A protein surface that mixes carboxylates with hydrocarbon poses an awkward chemical problem. A binder that covers it must strip water from charged groups, which is costly, while fitting closely against the nonpolar side chains beside them. The target here, an MmcQ/YjbR family DNA-binding protein from Micromonosporaceae, offered such a site: glutamate-rich helices next to a loop rich in proline and isoleucine. The binder was a nanobody of 116 residues. All structures and binding outcomes described here came from calculation rather than experiment.

Target sequence: MTAPGDVPPEVLDRLRPICLGLPETYEEPAWVGTRWRIRKRTIAHVLTVDPDRQPVHARAAAVGQPACLLTFRSPLDEIAGLLATGHPFYKPDWSPNVMGMVLDANTDWEEVGELLTESYCVMAPKRLAARVIPPAPPIG

Starting nanobody sequence: QVQLQESGGGLVQAGGSLRLSCVASGRSLSPFIKVWFRQAPGKERKFVAAILRRLRLYAESVKGRFTISRDNAKNTVHLQMNSLKPEDTAVYYCHSWRLLEKESYWGKGTQVTVSS

Predicted structure:
């Protein structure tokens, strides 16, 4: 059964392989939407925002209609570049290293994969972050 | 369908510098993680440096001496190698890794030789 504000299943089908492919990540429900975490630190949070019900998120994203939003962590020196891009990026004001992105039919999921991998590396212990780099193949 | 080609290797005296480049060609590929590995004779390939979008990772043995960077407009990754030591002598390989597709592409390598 879906609840009001549920994230579309097709969005979850895109996000799960990215997030759960990272070392020791786990998925859990948030108060609204779904989040993925490493060592109790959130690397990604997806939610469907209705401006009448989640006005803080809607205002931050400048959306006037229901929208699917993804928030994540960025290296501080990347934030200005993402904001200079404009849509789909926006800056939530509740943390210095949090970024937001409006998800829609034009979403570049390869870019989302890059962004979420960096979010993981910002938040994870260094030993786990190093495991994102694949080992050299044994055959050469 | 993607080819990676390294350049910039050669012979250099200890203490010198070299700049390696890796150009992707064929089709435009949005490499997820660009990595430099190196392989000394008779040894396994070892990680040297990696770059995500902005985040850079380095092997301890090269921190402070090597700098990885990318130029997306030219589909190129660079490795600036300063303060070179004879221990840095190796074939250096460019590698592009894509997490979702579990695909990797390798260059053929470029020889770096550091003489004392």
């Amino acid at each position: 059964m879906t609840a009001p504000g549920d994230v579309p299943p097709e969005v979850l089908d895109r996000l799960r392989p990215i997030c759960l492919g990272l070392p020791e990540t786990y998925e859990e429900p948030a108060w609204v939407g779904t989040r993925w975490r490493i060592r109790k630190r959130t690397i990604a949070h997806v939610l469907t925002v209705d401006p009448d019900r989640q006005p803080v998120h809607a205002r931050a994203a400048a959306v006037g209609q229901p929208a699917c939003l993804l928030t994540f962590r960025s290296p501080l020196d990347e934030i200005a570049g993402l904001l200079a891009t404009g849509h789909p990026f926006y800056k939530p004001d509740w943390s210095p290293n949090v970024m937001g992105m409006v998800l829609d039919a034009n979403t570049d999921w390869e870019e989302v994969g890059e962004l979420l991998t960096e979010s993981y590396c910002v938040m994870a212990p260094k030993r786990l972050a190093a495991r994102v780099i694949p080992p050299a193949p044994p055959i050469g | 369908q993607v080819q990676l080609q390294e350049s910039g290797g050669g012979l250099v005296q200890a203490g010198g510098s070299l700049r390696l480049s890796c150009v992707a060609s064929g089709r435009s590929l949005s490499p997820f993680i660009k990595v430099w590995f190196r392989q000394a004779p008779g040894k396994e390939r070892k990680f040297v440096a990696a770059i995500l979008r902005r985040l850079r990772l380095y092997a301890e043995s090269v921190k402070g001496r090597f700098t990885i960077s990318r130029d997306n407009a030219k589909n190129t990754v660079h490795l600036q190698m300063n303060s070179l030591k004879p221990e840095d002598t190796a074939v250096y390989y460019c590698h592009s890794w894509r997490l979702l597709e579990k695909e990797s592409y390798w260059g053929k390598g470029t020889q770096v030789t550091v003489s004392s």

Residues are numbered sequentially along each chain, without an antibody numbering scheme. In the starting model, the binder's CDR2 lay against the target's acidic stretch around E78, E114 and E118, and its CDR3 reached target I18, E110 and P134. Binder residues V35, F47 and A50 met target I133, while the framework's F37, R45 and W106 covered target A136 and P137. Each mutant was made from the best design so far and compared with it.

The first mutant, L52H+W97F, gave a large predicted loss. In the binder's CDR2, L52 had rested against target T117 and E118, and in CDR3, W97 had lain on target P134. The mutant could not be placed on the target with confidence, so its new contacts were unknown. A more polar ring at 52 or a smaller ring at 97 might have spoiled the fit, but the two effects could not be separated.

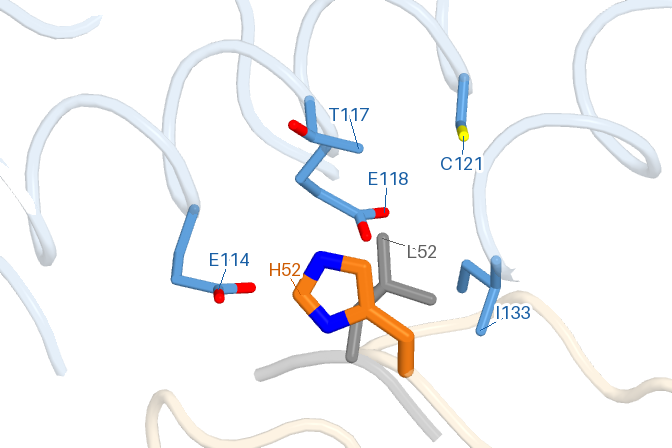
L52H beside target E114, T117, E118, C121 and I133, with the old side chain gray, the new one orange and target residues blue, as in the other close-ups. Throughout, dashed lines are the polar contacts of just the one model drawn; the description keeps to bonds found in a majority of the models.

For S30E, in CDR1, the predicted effect was negative. Serine and glutamate alike only grazed target E114, so direct contacts did not explain the result. Longer-range repulsion between the added carboxylate and the acidic surface was a plausible cause.

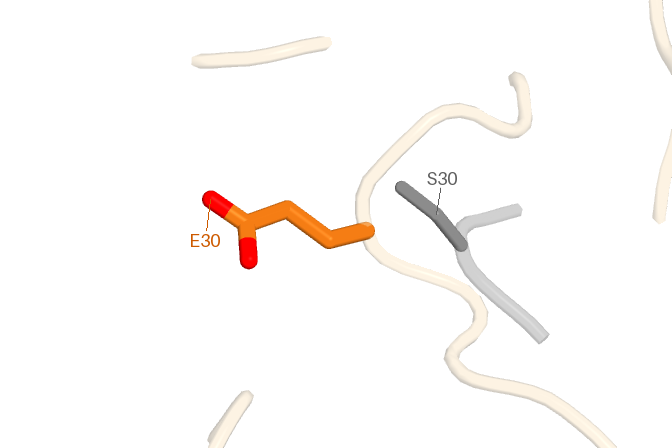
S30E, with the old binder superimposed on the new pose and no target residue near enough to draw.

The mutant A50V+R53S was strongly disfavored by the calculation. Both positions lay in CDR2, where A50 had touched target I133 and R53 had formed salt bridges with target E78, E111 and E114, also packing against L115. No reliable pose emerged. Serine could supply neither the reach nor the charge of arginine, although crowding by valine may also have contributed.

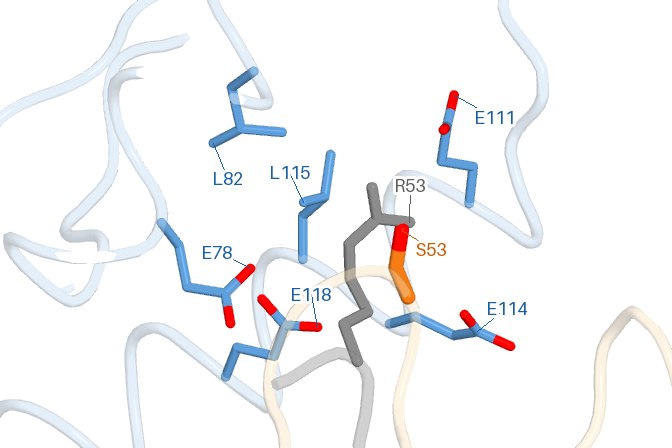
R53S among target E78, L82, E111, E114, L115 and E118.

P31R, in CDR1, was predicted to improve binding. The proline had made only glancing contact with target E114, whereas the arginine packed against that residue and formed salt bridges with D108, E110 and E114. Its long, positively charged side chain apparently gave these clustered carboxylates a partner to compensate for displaced water. This mutant became the best design so far.

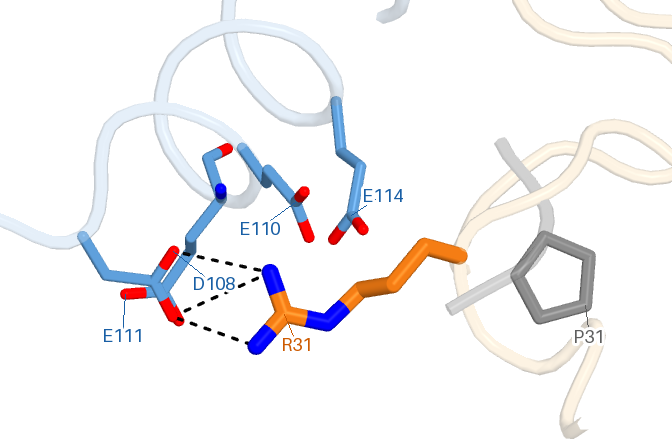
P31R with target D108, E110, E111 and E114.

With R54L+L55D+L57V, all in CDR2, predicted binding was greatly reduced. R54 had lain against target E78, L55 against P75, E118 and C121, and L57 loosely near A129 and I133. The mutant's placement was too uncertain to assign contacts. Removing a positive charge and adding a negative one beside E118 probably suited this surface poorly, but no single edit could be blamed.

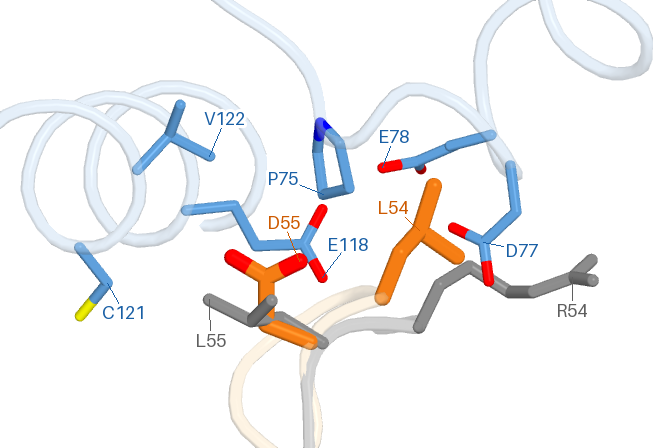
L55D and R54L, superimposed on the earlier design's pose, with target P75, D77, E78, E118, C121 and V122.

R31S+L52D was predicted to impair binding severely, and the calculation settled on no trustworthy complex. The CDR1 edit removed the arginine that had paired with target D108, E110 and E114. The CDR2 edit put a carboxylate where leucine had packed on target T117 and E118. Either lost attraction or new repulsion could have accounted for the result.

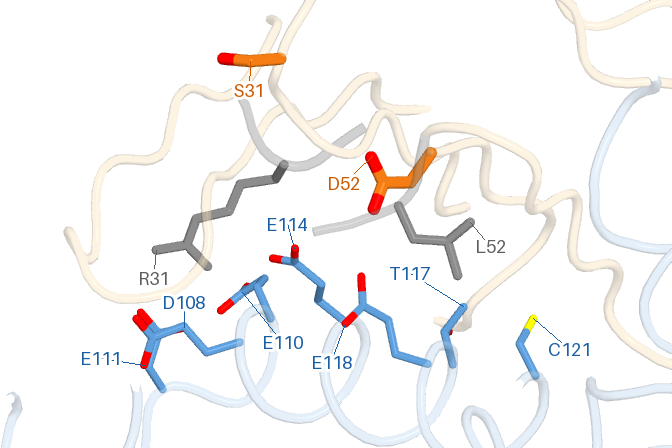
L52D and R31S near target D108, E110, E111, E114, T117, E118 and C121.

The mutant L57M+L100V brought a predicted gain. In CDR2, methionine packed on target A129, which leucine had scarcely reached. In CDR3, valine kept the contact with target I18 but gave up that with P17. Elsewhere, binder L52 now met target C121, and binder W97 formed a hydrogen bond to the backbone of target V132. The flexible methionine and compact valine may have let the surfaces settle together, though their shares of the gain were unknown. Both edits were carried forward with P31R.

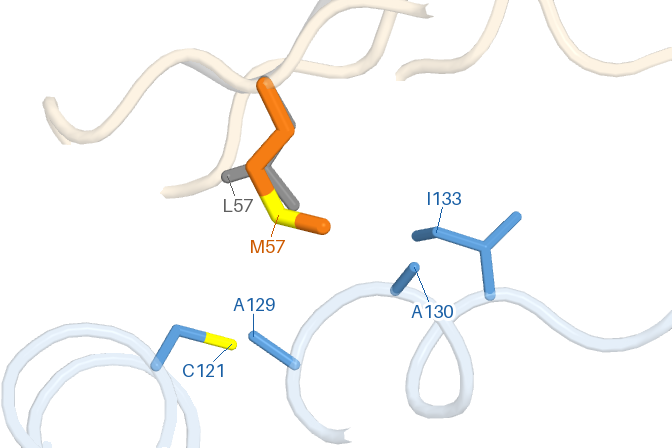
L57M beside target C121, A129, A130 and I133.

For R54P, the predicted effect was strongly negative. This CDR2 arginine had hydrogen-bonded to the backbone of target D77, packed on E78 and made a backbone hydrogen bond with E118. The proline mutant had no dependable pose. Proline lacks both a charged side chain and an amide hydrogen, and it restricts the backbone, so it may have disturbed the loop as well as removing contacts.

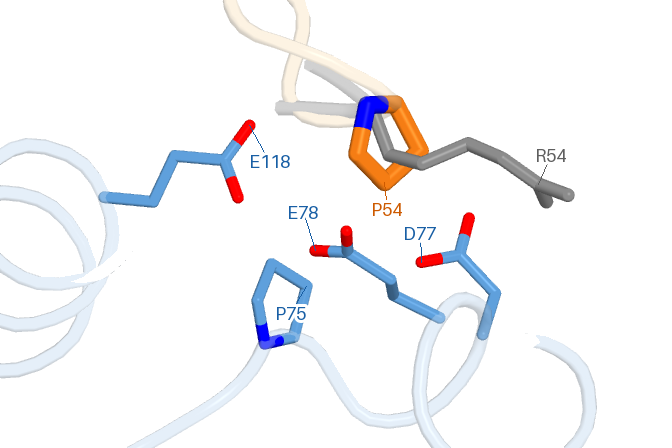
R54P with target P75, D77, E78 and E118.

W97L+R98E, in CDR3, was disfavored by the calculation. Leucine still packed on target P134 but could not replace tryptophan's hydrogen bond to the V132 backbone. Reversing the charge at 98 abolished the salt bridge with target E110 and left the glutamate without a stable partner. Binder V100 also lost target I18. New contacts, including a salt bridge from binder R54 to target D77, apparently did not compensate.

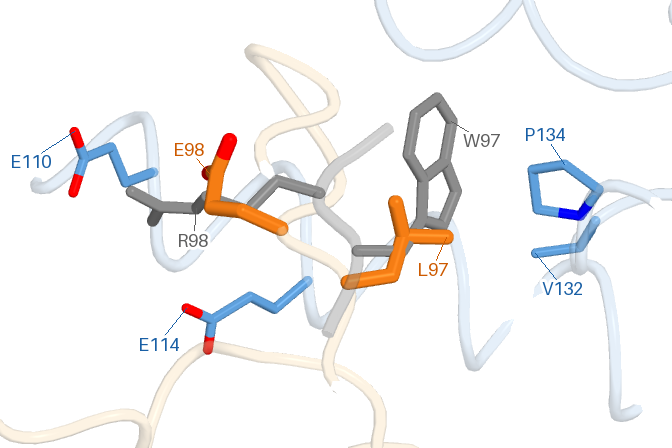
W97L and R98E near target E110, E114, V132 and P134.

R53K, in CDR2, produced a large predicted loss. Lysine retained the packing on target E114, L115 and E118, the backbone hydrogen bond and the salt bridge with E111, but lost the salt bridges with E78 and E114. Binder V100 again came away from target I18. Charge alone therefore seemed insufficient: arginine's broad guanidinium group can engage several carboxylates more readily than lysine's compact ammonium group.

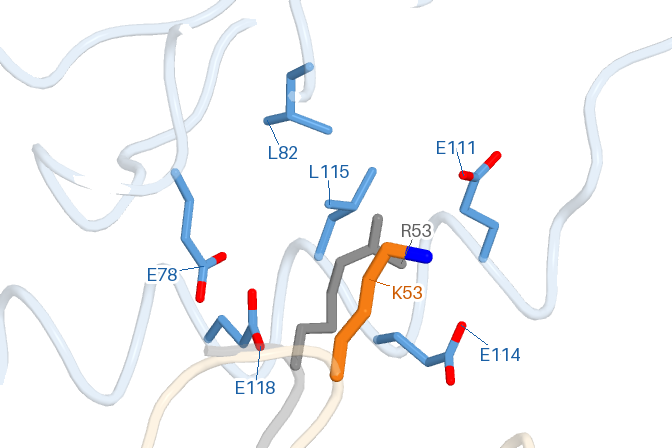
R53K among target E78, L82, E111, E114, L115 and E118.

Predicted binding fell sharply with V35Y+V100F. Tyrosine in CDR1 added target P134 to valine's contact with I133, and phenylalanine in CDR3 added target G113 to the contact with I18. However, binder L52 lost target C121, W97 lost its hydrogen bond to target V132, and L99 shifted from target L22 to T117. One or both rings may have gained local contact at the expense of the overall fit.

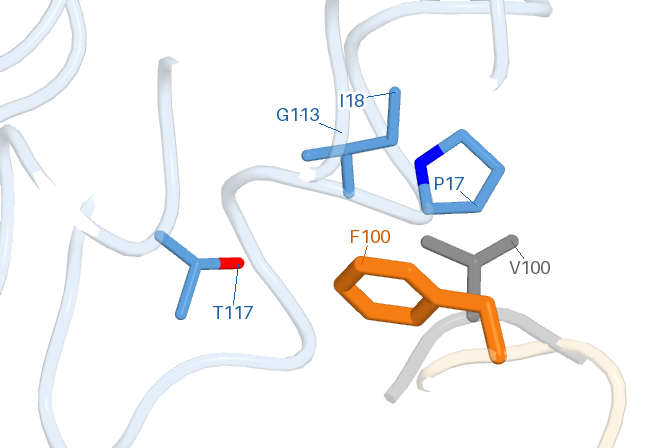
V100F beside target P17, I18, G113 and T117.

R54G was predicted to impair binding greatly. Glycine made backbone hydrogen bonds with target E78 and E118, but arginine's packing on E78 and its hydrogen bond to D77 disappeared. Binder R53 also lost its salt bridge with E78, and W97 its bond to V132. The side chain at 54 thus seemed to help position its CDR2 neighbor as well as making contacts of its own.

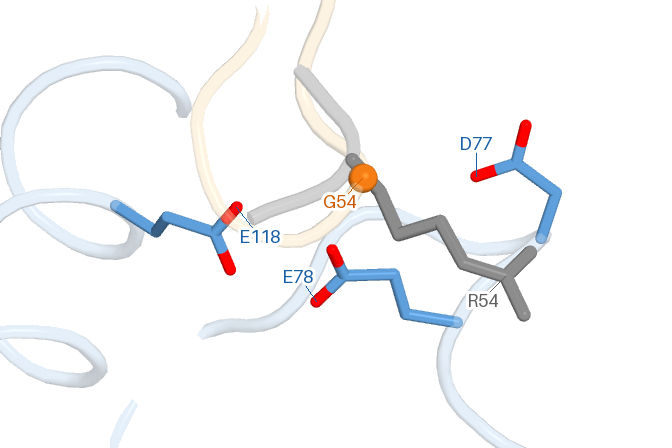
R54G with target D77, E78 and E118.

The calculation strongly disfavored A50S+R54T. In CDR2, serine still touched target I133, while threonine packed on and hydrogen-bonded to target E78 and kept the backbone bond with E118. The hydrogen bonds to target D77 and, from binder W97, to V132 were lost. A hydroxyl beside isoleucine may have carried a cost, but the result also fitted the other replacements at 54, none of which offered arginine's length and charge.

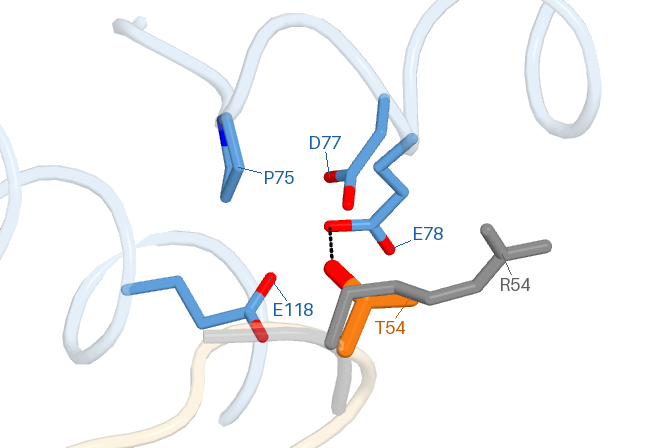
R54T with target P75, D77, E78 and E118.

A large predicted loss followed from R53P+L55H+V100L, which could not be docked convincingly. In CDR2, proline removed the arginine that bridged target E78, E111 and E114, and histidine replaced the leucine lying on P75, E118 and C121. In CDR3, the residue facing target I18 returned to leucine. Given the result for R53K, the edit at 53 was a likely contributor, though it was not isolated.

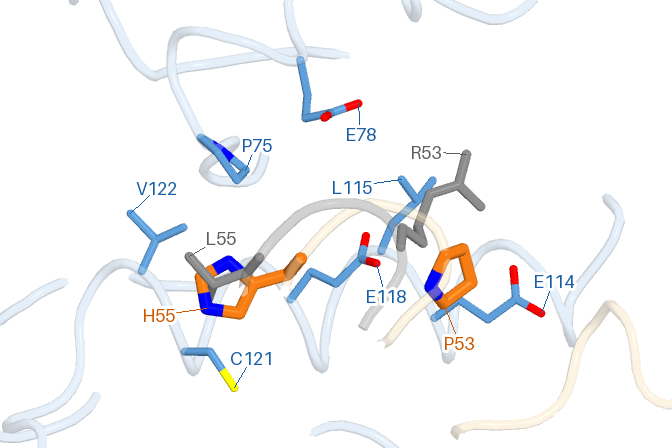
R53P and L55H near target P75, E78, E114, L115, E118, C121 and V122.

With F32G+L99I+E101S, predicted binding was improved. In CDR1, F32 had made no lasting contact, whereas glycine formed a backbone hydrogen bond with target E114. In CDR3, residue 99 moved from target L22 to pack on G113 and E114, and both I99 and S101 made backbone hydrogen bonds with target E110. The serine also removed a negative charge that had sat close to E110. Binder R53 exchanged its salt bridge with E111 for one with E118. Less repulsion and a closer backbone approach were plausible causes, with no credit assignable to one edit, and all three were kept.

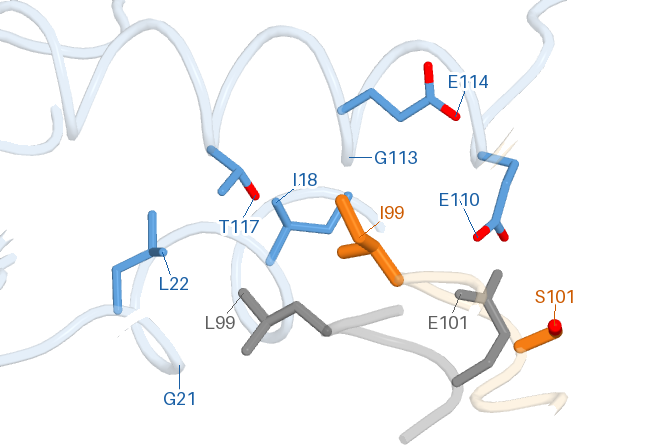
L99I and E101S with target I18, G21, L22, E110, G113, E114 and T117.

The best design overall thus carried P31R+F32G+L57M+L99I+L100V+E101S. Its interface was modelled with confidence, and its predicted binding was greatly improved over the start.

Final nanobody sequence: QVQLQESGGGLVQAGGSLRLSCVASGRSLSRGIKVWFRQAPGKERKFVAAILRRLRMYAESVKGRFTISRDNAKNTVHLQMNSLKPEDTAVYYCHSWRIVSKESYWGKGTQVTVSS

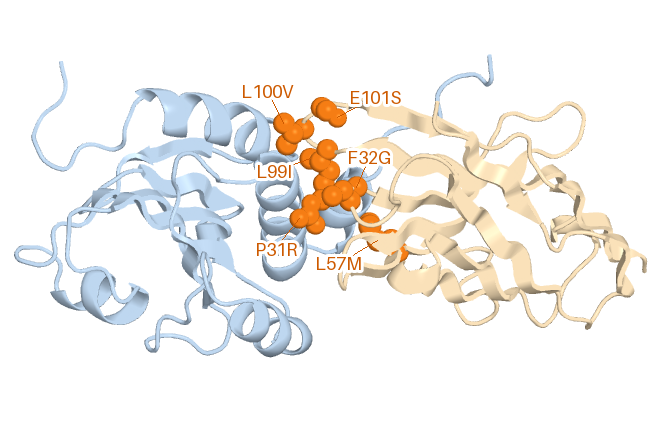
The final complex, with the target pale blue, the binder pale orange and side chains that differ from the start shown as orange spheres.

For this target, the predictions favored arginines facing the acidic surface: binder R31 at target D108 and E114, R53 among E78, E114 and E118, and R54 against D77 and E78. Single edits supported each of these, and at 53 even lysine was a poor substitute. With less certainty, because the edits came in groups, they favored glycine at binder position 32 and uncharged residues at 99 to 101, whose backbones could hydrogen-bond to target E114 and E110.

Around this polar center, the favored design used nonpolar side chains of moderate size: L52 on target T117, L55 on C121, A50 and M57 on I133, and V100 on I18. The aromatic F47, W97, F37 and W106 covered the target loop from I133 to P137, although the framework positions were never varied. The predictions argued against replacing the central arginines, adding carboxylates near the acidic helices, and introducing bulky rings at binder positions 35 and 100 together.